# Fitting a minibinder to a helix of a CopG family regulator

The surface this binder covers is mostly one long helical stretch of a CopG family transcriptional regulator from Alphaproteobacteria. Toward one end, charged side chains are interspersed with leucines. Toward the other, the surface turns largely hydrophobic, with aliphatic and aromatic residues side by side.

Target sequence: MRPPMRKPFLTVYLDPKLLEALEAYAKKRGVPKSTVAEAAIAGFLTPDAADQREAAVTRRLDRLDRRADRLERDLGIAVEMLALFIRFWLTATPSLPDAAQAAARAKGRERYIGFIDALGRRLSQGRSFAREIADDVSGSPDAGSSAAADVSP

The minibinder has 92 residues and three helices, and starts as: GLSEKEVDEAEPTADETEEMKAQALAMQAAIFEEYAEDPGMDPNVVRAMLKALIAALKETLEKLAELFRMIGRSPSGTEEIIRTLEELDGML

Predicted starting complex, target first:
């Protein structure tokens, strides 16, 4: 005993070569051409969940790509500044008399702290990763009082 | 949530980047002038600190290069920066 199957039908006009290819394919596979047509229509109309997952992964990779580009640019700037400092430091070999060294050390330390503070303020104004780095490097809450003795590296 | 204000603040412009670089260089030069007047910091200590900084930057850039490889991008720009760090280390 076989249950009745009621399928609506659809009539279409096809290019004769397309119809011939459909009939040849169905004959080769031993299936009705209506079965082949139904499968082709279902495949065309059914969104592929794998395609949706691939699109989501692609969007996430694009976001990571932009973040990586920004990080690379920031690190490149930092390395350029370091290169300039190293070349200058290597070129200028200091030769101060011992009597002047203590005063020059105090000035250099003061200016270095000022440099770090200025850099930290500029970076933190951007509300970026560099702001977090500036806060970590400084470690000093206030430089405006007698704290100068505490900030020796 | 995110706003268009946060998007506008996300990346500095080319002009802002050059201004930040110029200001950092000017302050670096001022620090160098004080160092030239006070050579009390042991050059071997300075060299060791610079080599440690180079090593830390290099390690971070190597992780970034690995990230580029994992997402199917060329790490060539990052590797160029790493080569610059290696040259600086060799100068010290």
């Amino acid at each position: 005993m076989r249950p009745p199957m009621r399928k609506p039908f659809l009539t279409v006009y096809l290019d004769p070569k397309l119809l011939e290819a459909l009939e040849a394919y169905a004959k080769k596979r031993g299936v009705p051409k209506s079965t082949v047509a139904e499968a082709a229509i279902a495949g065309f109309l059914t969104p592929d969940a794998a395609d949706q997952r691939e699109a989501a992964v692609t969007r996430r990779l694009d976001r990571l790509d932009r973040r990586a580009d920004r990080l690379e640019r920031d690190l490149g700037i930092a390395v350029e500044m370091l290169a300039l400092f190293i070349r200058f430091w290597l070129t200028a070999t200091p030769s101060l008399p011992d009597a002047a060294q203590a005063a020059a050390r105090a000035k250099g330390r003061e200016r270095y702290i000022g440099f770090i503070d200025a850099l930290g303020r500029r970076l933190s104004q951007g509300r970026s990763f560099a702001r977090e780095i500036a806060d970590d490097v400084s470690g000093s809450p206030d430089a405006g009082s007698s704290a100068a003795a505490d900030v020796s590296p | 949530g995110l706003s268009e204000k946060e998007v506008d603040e996300a990346e500095p412009t080319a002009d802002e980047t050059e201004e930040m670089k110029a200001q950092a260089l000017a302050m670096q030069a001022a620090i160098f002038e004080e160092y030239a007047e006070d050579p009390g910091m042991d050059p071997n200590v300075v060299r060791a600190m610079l080599k440690a900084l180079i090593a830390a930057l290099k390690e971070t850039l190597e992780k970034l290069a690995e990230l580029f490889r994992m997402i199917g991008r060329s790490p060539s720009g990052t590797e160029e920066i790493i080569r610059t760090l290696e040259e600086l280390d060799g100068m010290l």

Nothing here is measured in a lab; both the structures and the effect of each replacement are computed predictions. Each step makes one replacement in the parent, meaning the best design so far, and is compared with it.

## Around the turn between binder helices 2 and 3

Step 1. What does I71L, at the end of the binder's helix 2, do?

Prediction: The design ranks better and becomes the parent. The isoleucine only grazes target D65, whereas the leucine rests against target L64 in a shifted pose. The two side chains are the same size but branch at different points, so leucine's shape probably makes this hydrophobic partner easier to reach.

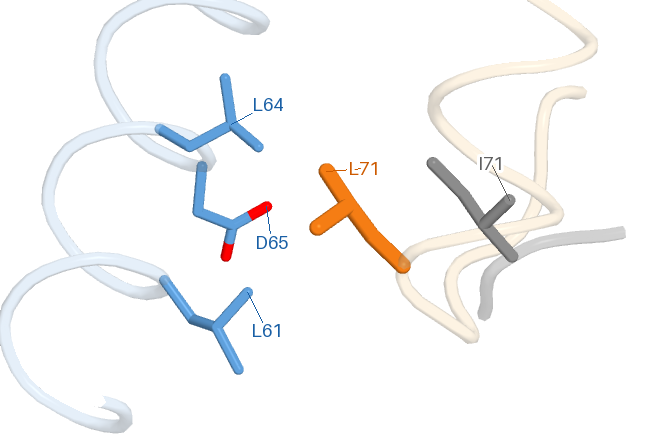
I71L beside target L61, L64 and D65, with the old side chain in gray, the new one in orange and target residues in blue. In every panel, a dashed line is a polar contact in that particular model; only those that persist from model to model count as bonds in the text.

Step 2. How does L64M, a little earlier in the same binder helix, fare?

Prediction: It ranks worse, so the leucine stays. In the parent, binder L64 nestles against target A68, L71 and E72. The methionine variant cannot be placed reliably, leaving its contacts unknown. A compact, branched side chain may fill this spot better than a longer, flexible one.

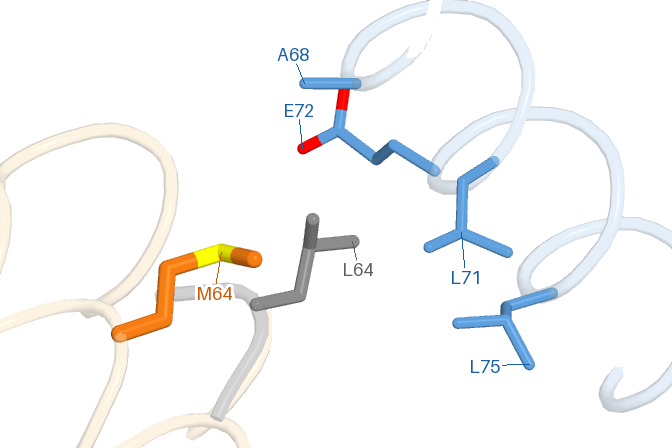
L64M laid onto the parent's pose, with target A68, L71, E72 and L75.

Step 3. What follows from T78R, near the start of the binder's helix 3?

Prediction: Predicted affinity falls sharply, and the parent stands. Binder T78 hydrogen-bonds to target E72 through both its backbone and its side chain. Arginine might seem a natural partner for a glutamate, but no trustworthy pose emerges. The likely cost is the close fit that a short hydroxyl side chain allows.

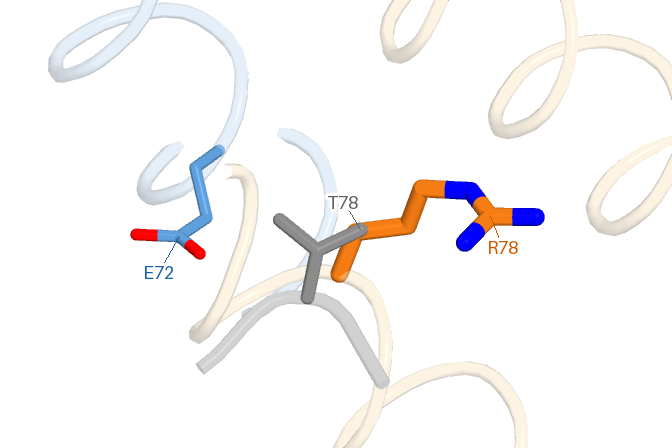
T78R laid onto the parent's pose, with target E72.

Step 4. And what about T78K at the same position?

Prediction: This design ranks far worse and is dropped. Lysine also removes the hydroxyl that bonds to target E72, and again the pose is too uncertain to read. Together, these replacements suggest that a long, positively charged side chain cannot stand in for threonine's hydrogen-bond geometry.

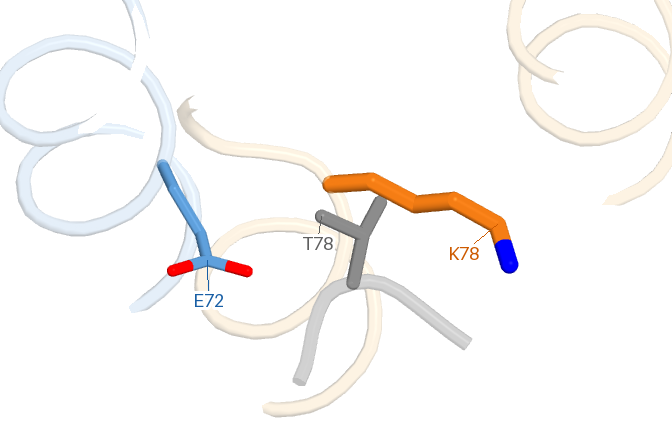
T78K laid onto the parent's pose, with target E72.

## Along helices 2 and 3 to the binder's tail

Step 5. What is the effect of L53M, in the middle of the binder's helix 2?

Prediction: The ranking hardly moves, and leucine is retained. Binder L53 lies against target L82, which methionine only brushes. As the pose shifts, binder T60 gains a contact with target L75, perhaps offsetting the looser fit.

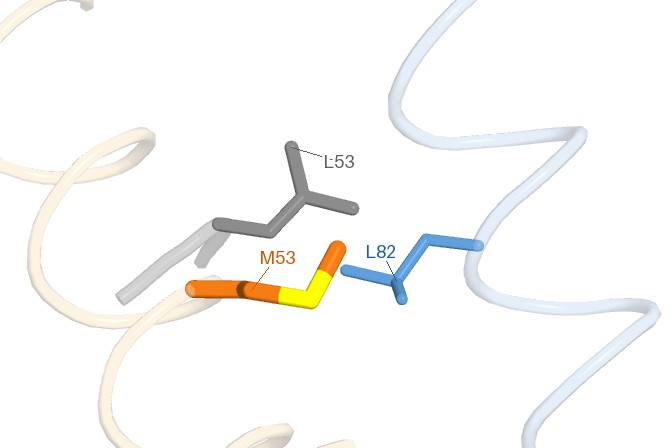
L53M in the new pose, with target L82.

Step 6. Next door in the binder, how does I54V turn out?

Prediction: Predicted affinity holds steady, so the parent is unchanged. Isoleucine skims target L82, and the smaller valine skims L82 and I86. The pose adjusts and binder L92 loses its contact with target W89, at no evident cost. Position 54 seems peripheral enough to spare a methyl group.

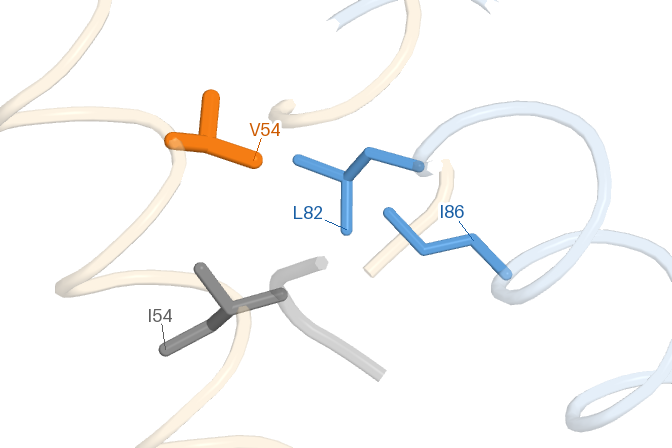
I54V in the new pose, with target L82 and I86.

Step 7. What happens with M91V, at the end of the binder's helix 3?

Prediction: It ranks about the same and is not carried forward. Methionine leans on target L90, while valine, in a shifted pose, makes only glancing contact with target I86 and L90. Close packing at this edge of the interface apparently adds little.

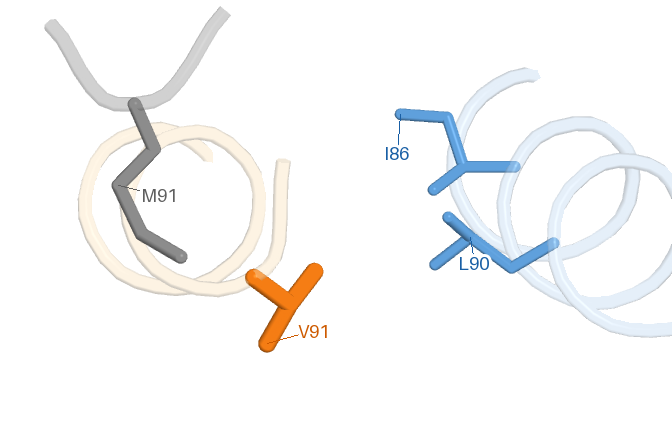
M91V in the new pose, with target I86 and L90.

Step 8. How does the design respond to G77K, early in the binder's helix 3?

Prediction: There is no clear change in rank, and glycine stays. Glycine scarcely reaches target E72. With lysine the pose moves and the new side chain lies against that glutamate, but no salt bridge appears. Opposite charges can be neighbours without a predicted benefit.

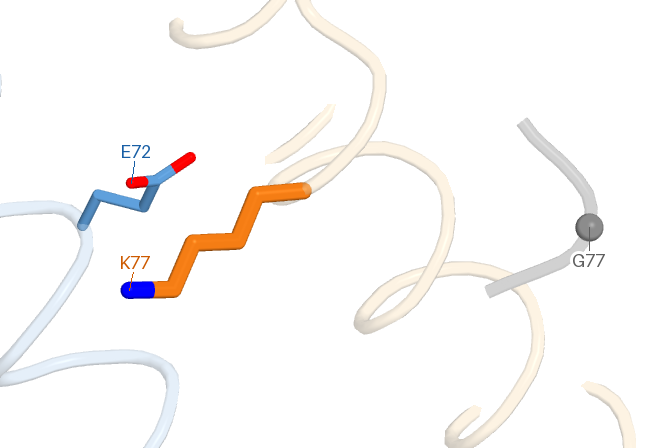
G77K in the new pose, with target E72.

Step 9. What does L92W do at the binder's C-terminus?

Prediction: Predicted affinity falls, and the replacement is discarded. The parent's leucine sits against target W89. Tryptophan could in principle stack with that ring, but the variant has no dependable pose. Its large, rigid side chain may be too bulky for the space leucine occupies.

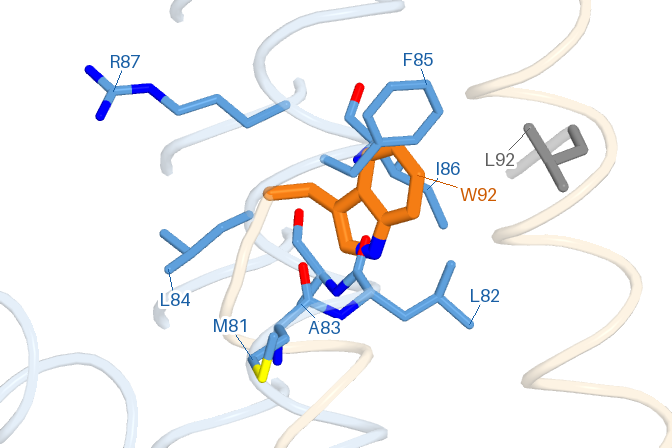
L92W laid onto the parent's pose, with target residues M81 through R87.

Step 10. Where does V46I, early in the binder's helix 2, leave the design?

Prediction: It comes out roughly level with the parent, which keeps its valine. Although the pose shifts, both side chains press against target W89. The extra methyl group finds no new partner, which may be why it makes so little difference.

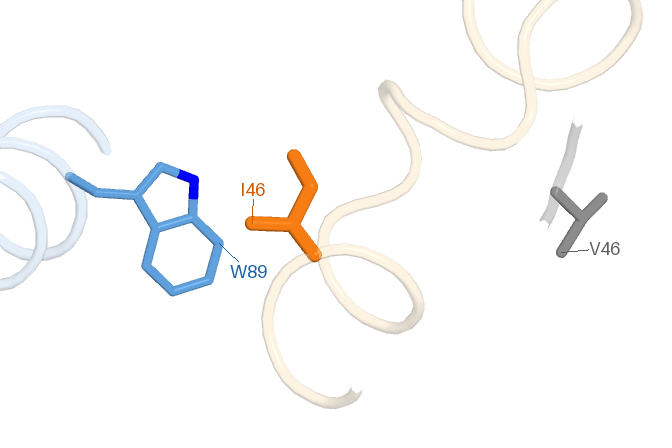
V46I in the new pose, with target W89.

## Charged and hydrophobic patches of the target helix

Step 11. What comes of F68D, late in the binder's helix 2?

Prediction: The variant ranks worse, so phenylalanine remains. Its ring covers target A68 and E72, whereas aspartate gives up that packing and puts a negative charge near E72. In the altered pose, binder R73 gains contact with target A68 and a salt bridge to E72, but binder T78 loses a hydrogen bond to E72. Repulsion and the lost contacts plausibly outweigh the gains.

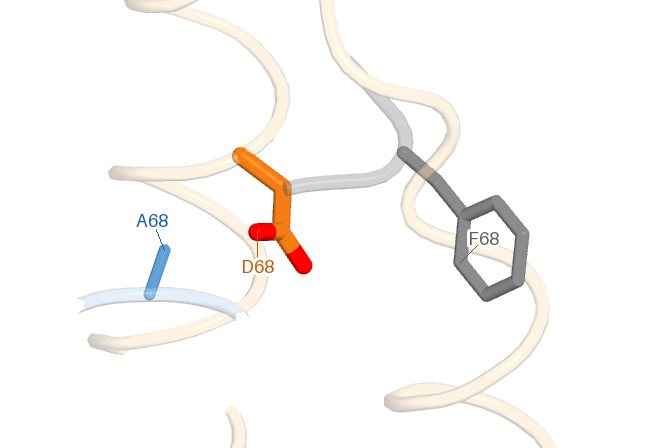
F68D in the new pose, with target A68.

Step 12. How does E87Q, in the binder's helix 3, compare?

Prediction: Predicted affinity is essentially unchanged, and the parent is kept. Neither side chain touches the target consistently. The pose shifts so that binder Q28 lies against target L84 and hydrogen-bonds to its backbone, while binder F32 meets target F88. The contacts do not explain why these additions bring no gain.

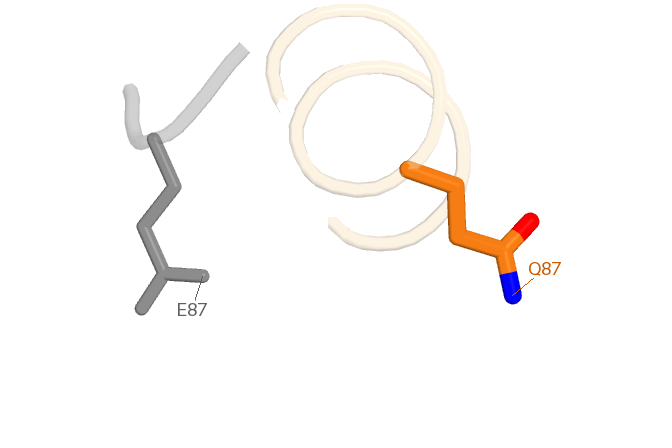
E87Q in the new pose, with no target residue near enough to be drawn.

Step 13. What about I81L, also in the binder's helix 3?

Prediction: The rank stays much as it is, and isoleucine is retained. Binder I81 spans target G76 and V79, of which leucine keeps only G76. With the change in pose, binder F32 reaches target F88, binder M41 reaches target G108, and binder D38 forms a salt bridge with target R111. Binder R47, meanwhile, leaves target W89. These gains and losses may cancel.

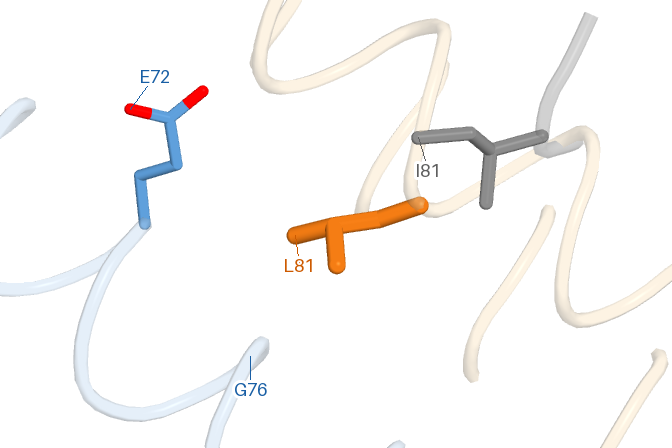
I81L in the new pose, with target E72 and G76.

Step 14. What does M91E do at the end of that helix?

Prediction: It ranks alongside the parent and is not adopted. The pose moves, and methionine's hydrophobic contact with target L90 gives way to a salt bridge with target R87. Since methionine, valine and glutamate all fare alike, binder position 91 appears tolerant of quite different chemistry.

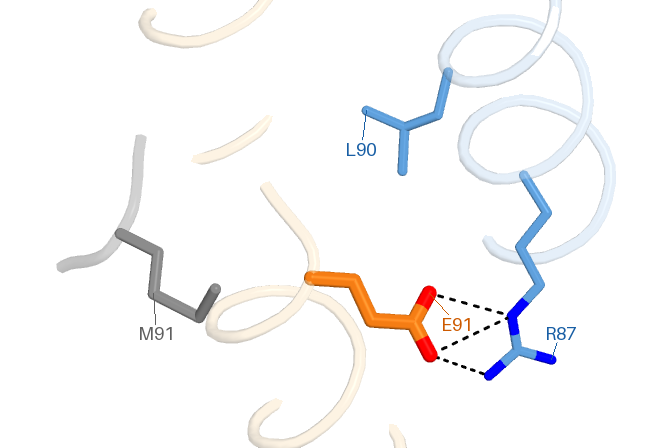
M91E in the new pose, with target R87 and L90.

Step 15. Back in the binder's helix 2, how does V46W fare?

Prediction: Predicted affinity neither rises nor falls appreciably, so valine stays. In a shifted pose, tryptophan keeps valine's contact with target W89 and extends to target F85. There seems to be room for a large ring here, but a small hydrophobic side chain already serves as well.

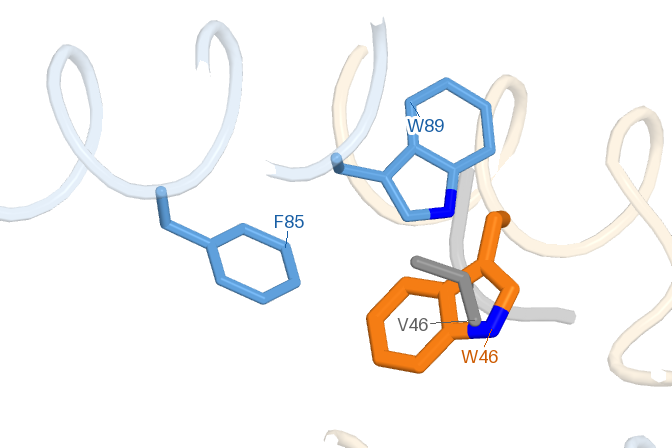
V46W in the new pose, with target F85 and W89.

## The face formed by binder helices 1 and 2

Step 16. What is the effect of T17V, in the binder's helix 1?

Prediction: The design ranks far better and becomes the parent, carrying I71L with it. Threonine has no lasting contact with the target, while valine settles against target L71. The pose shifts and the start of helix 1 engages: binder E4 forms a salt bridge with target R53 and touches target V57, and binder V7 lies against target R60.

Valine has nearly the shape of threonine, with a methyl in place of the hydroxyl. That nonpolar surface probably suits the target's leucine and helps seat helix 1, which would explain how so small a change has so large an effect.

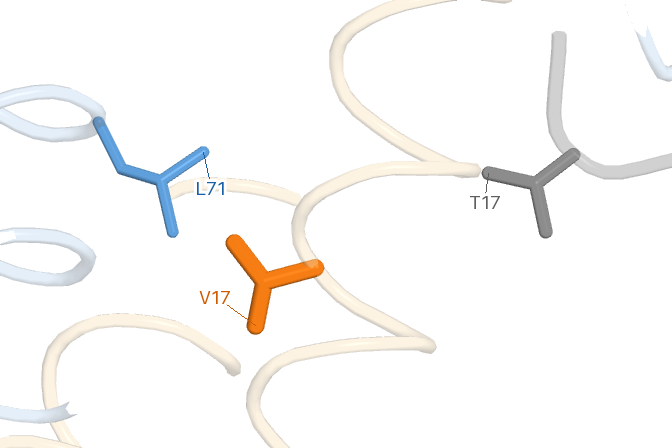
T17V in the new pose, with target L71.

Step 17. What happens with L67E, in the binder's helix 2?

Prediction: Predicted affinity falls steeply, and leucine is kept. Binder L67 rests on target A68, whereas glutamate finds no stable partner. In the shifted pose, binder R73 regains a contact with target D65 that it loses in step 16, but binder E4 and V7 lose their contacts with target R53, V57 and R60. A charge in this nonpolar patch seems to disturb both the local packing and the seating of helix 1.

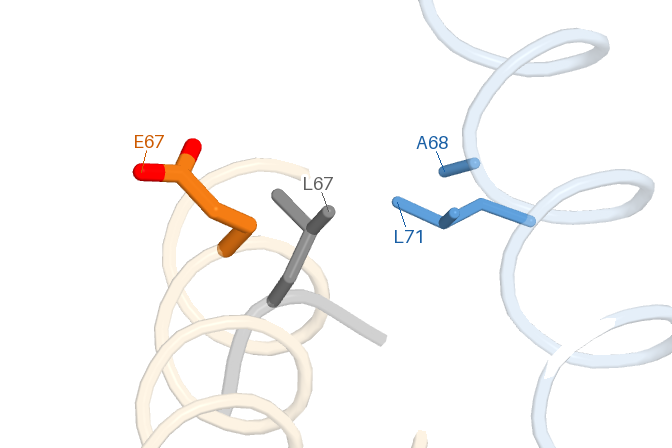
L67E with target A68 and L71.

## The whole interface

The best design combines T17V and I71L and ranks far better than the start, with a confidently predicted interface.

Final sequence: GLSEKEVDEAEPTADEVEEMKAQALAMQAAIFEEYAEDPGMDPNVVRAMLKALIAALKETLEKLAELFRMLGRSPSGTEEIIRTLEELDGML

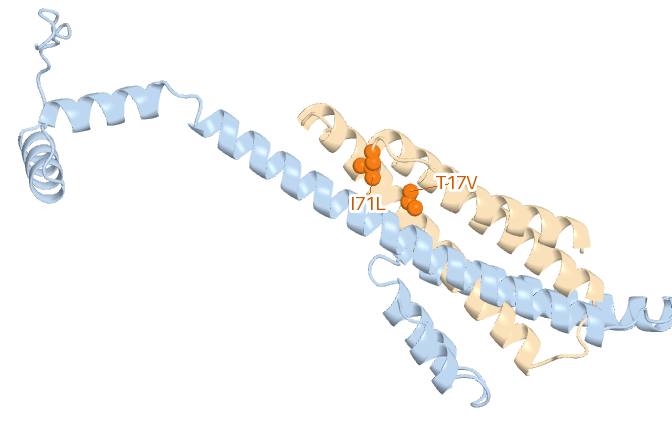
The final complex, with the target in pale blue, the binder in pale orange and the side chains from T17V and I71L as orange spheres.

The predictions favor nonpolar side chains against the target's L64, A68 and L71, even though charged residues surround them. On the binder, that means valine at 17, leucine at 64, 67 and 71, and phenylalanine at 68. They also favor threonine at binder position 78, hydrogen-bonded to target E72. Salt bridges flank this core, joining acidic residues of helix 1 to target R53, R60 and R67, and binder R73 to target D65 and D69, though no step tests them directly.

Along the target's hydrophobic stretch from G76 to L90, the predictions are more permissive. Binder positions 46, 53, 54 and 81 accept the other hydrophobic residues tried, and 91 even accepts a charge, all without gain. What the predictions disfavor in the binder is an acidic residue at 67 or 68, a long basic one at 78, methionine at 64, and tryptophan in place of the terminal leucine at 92.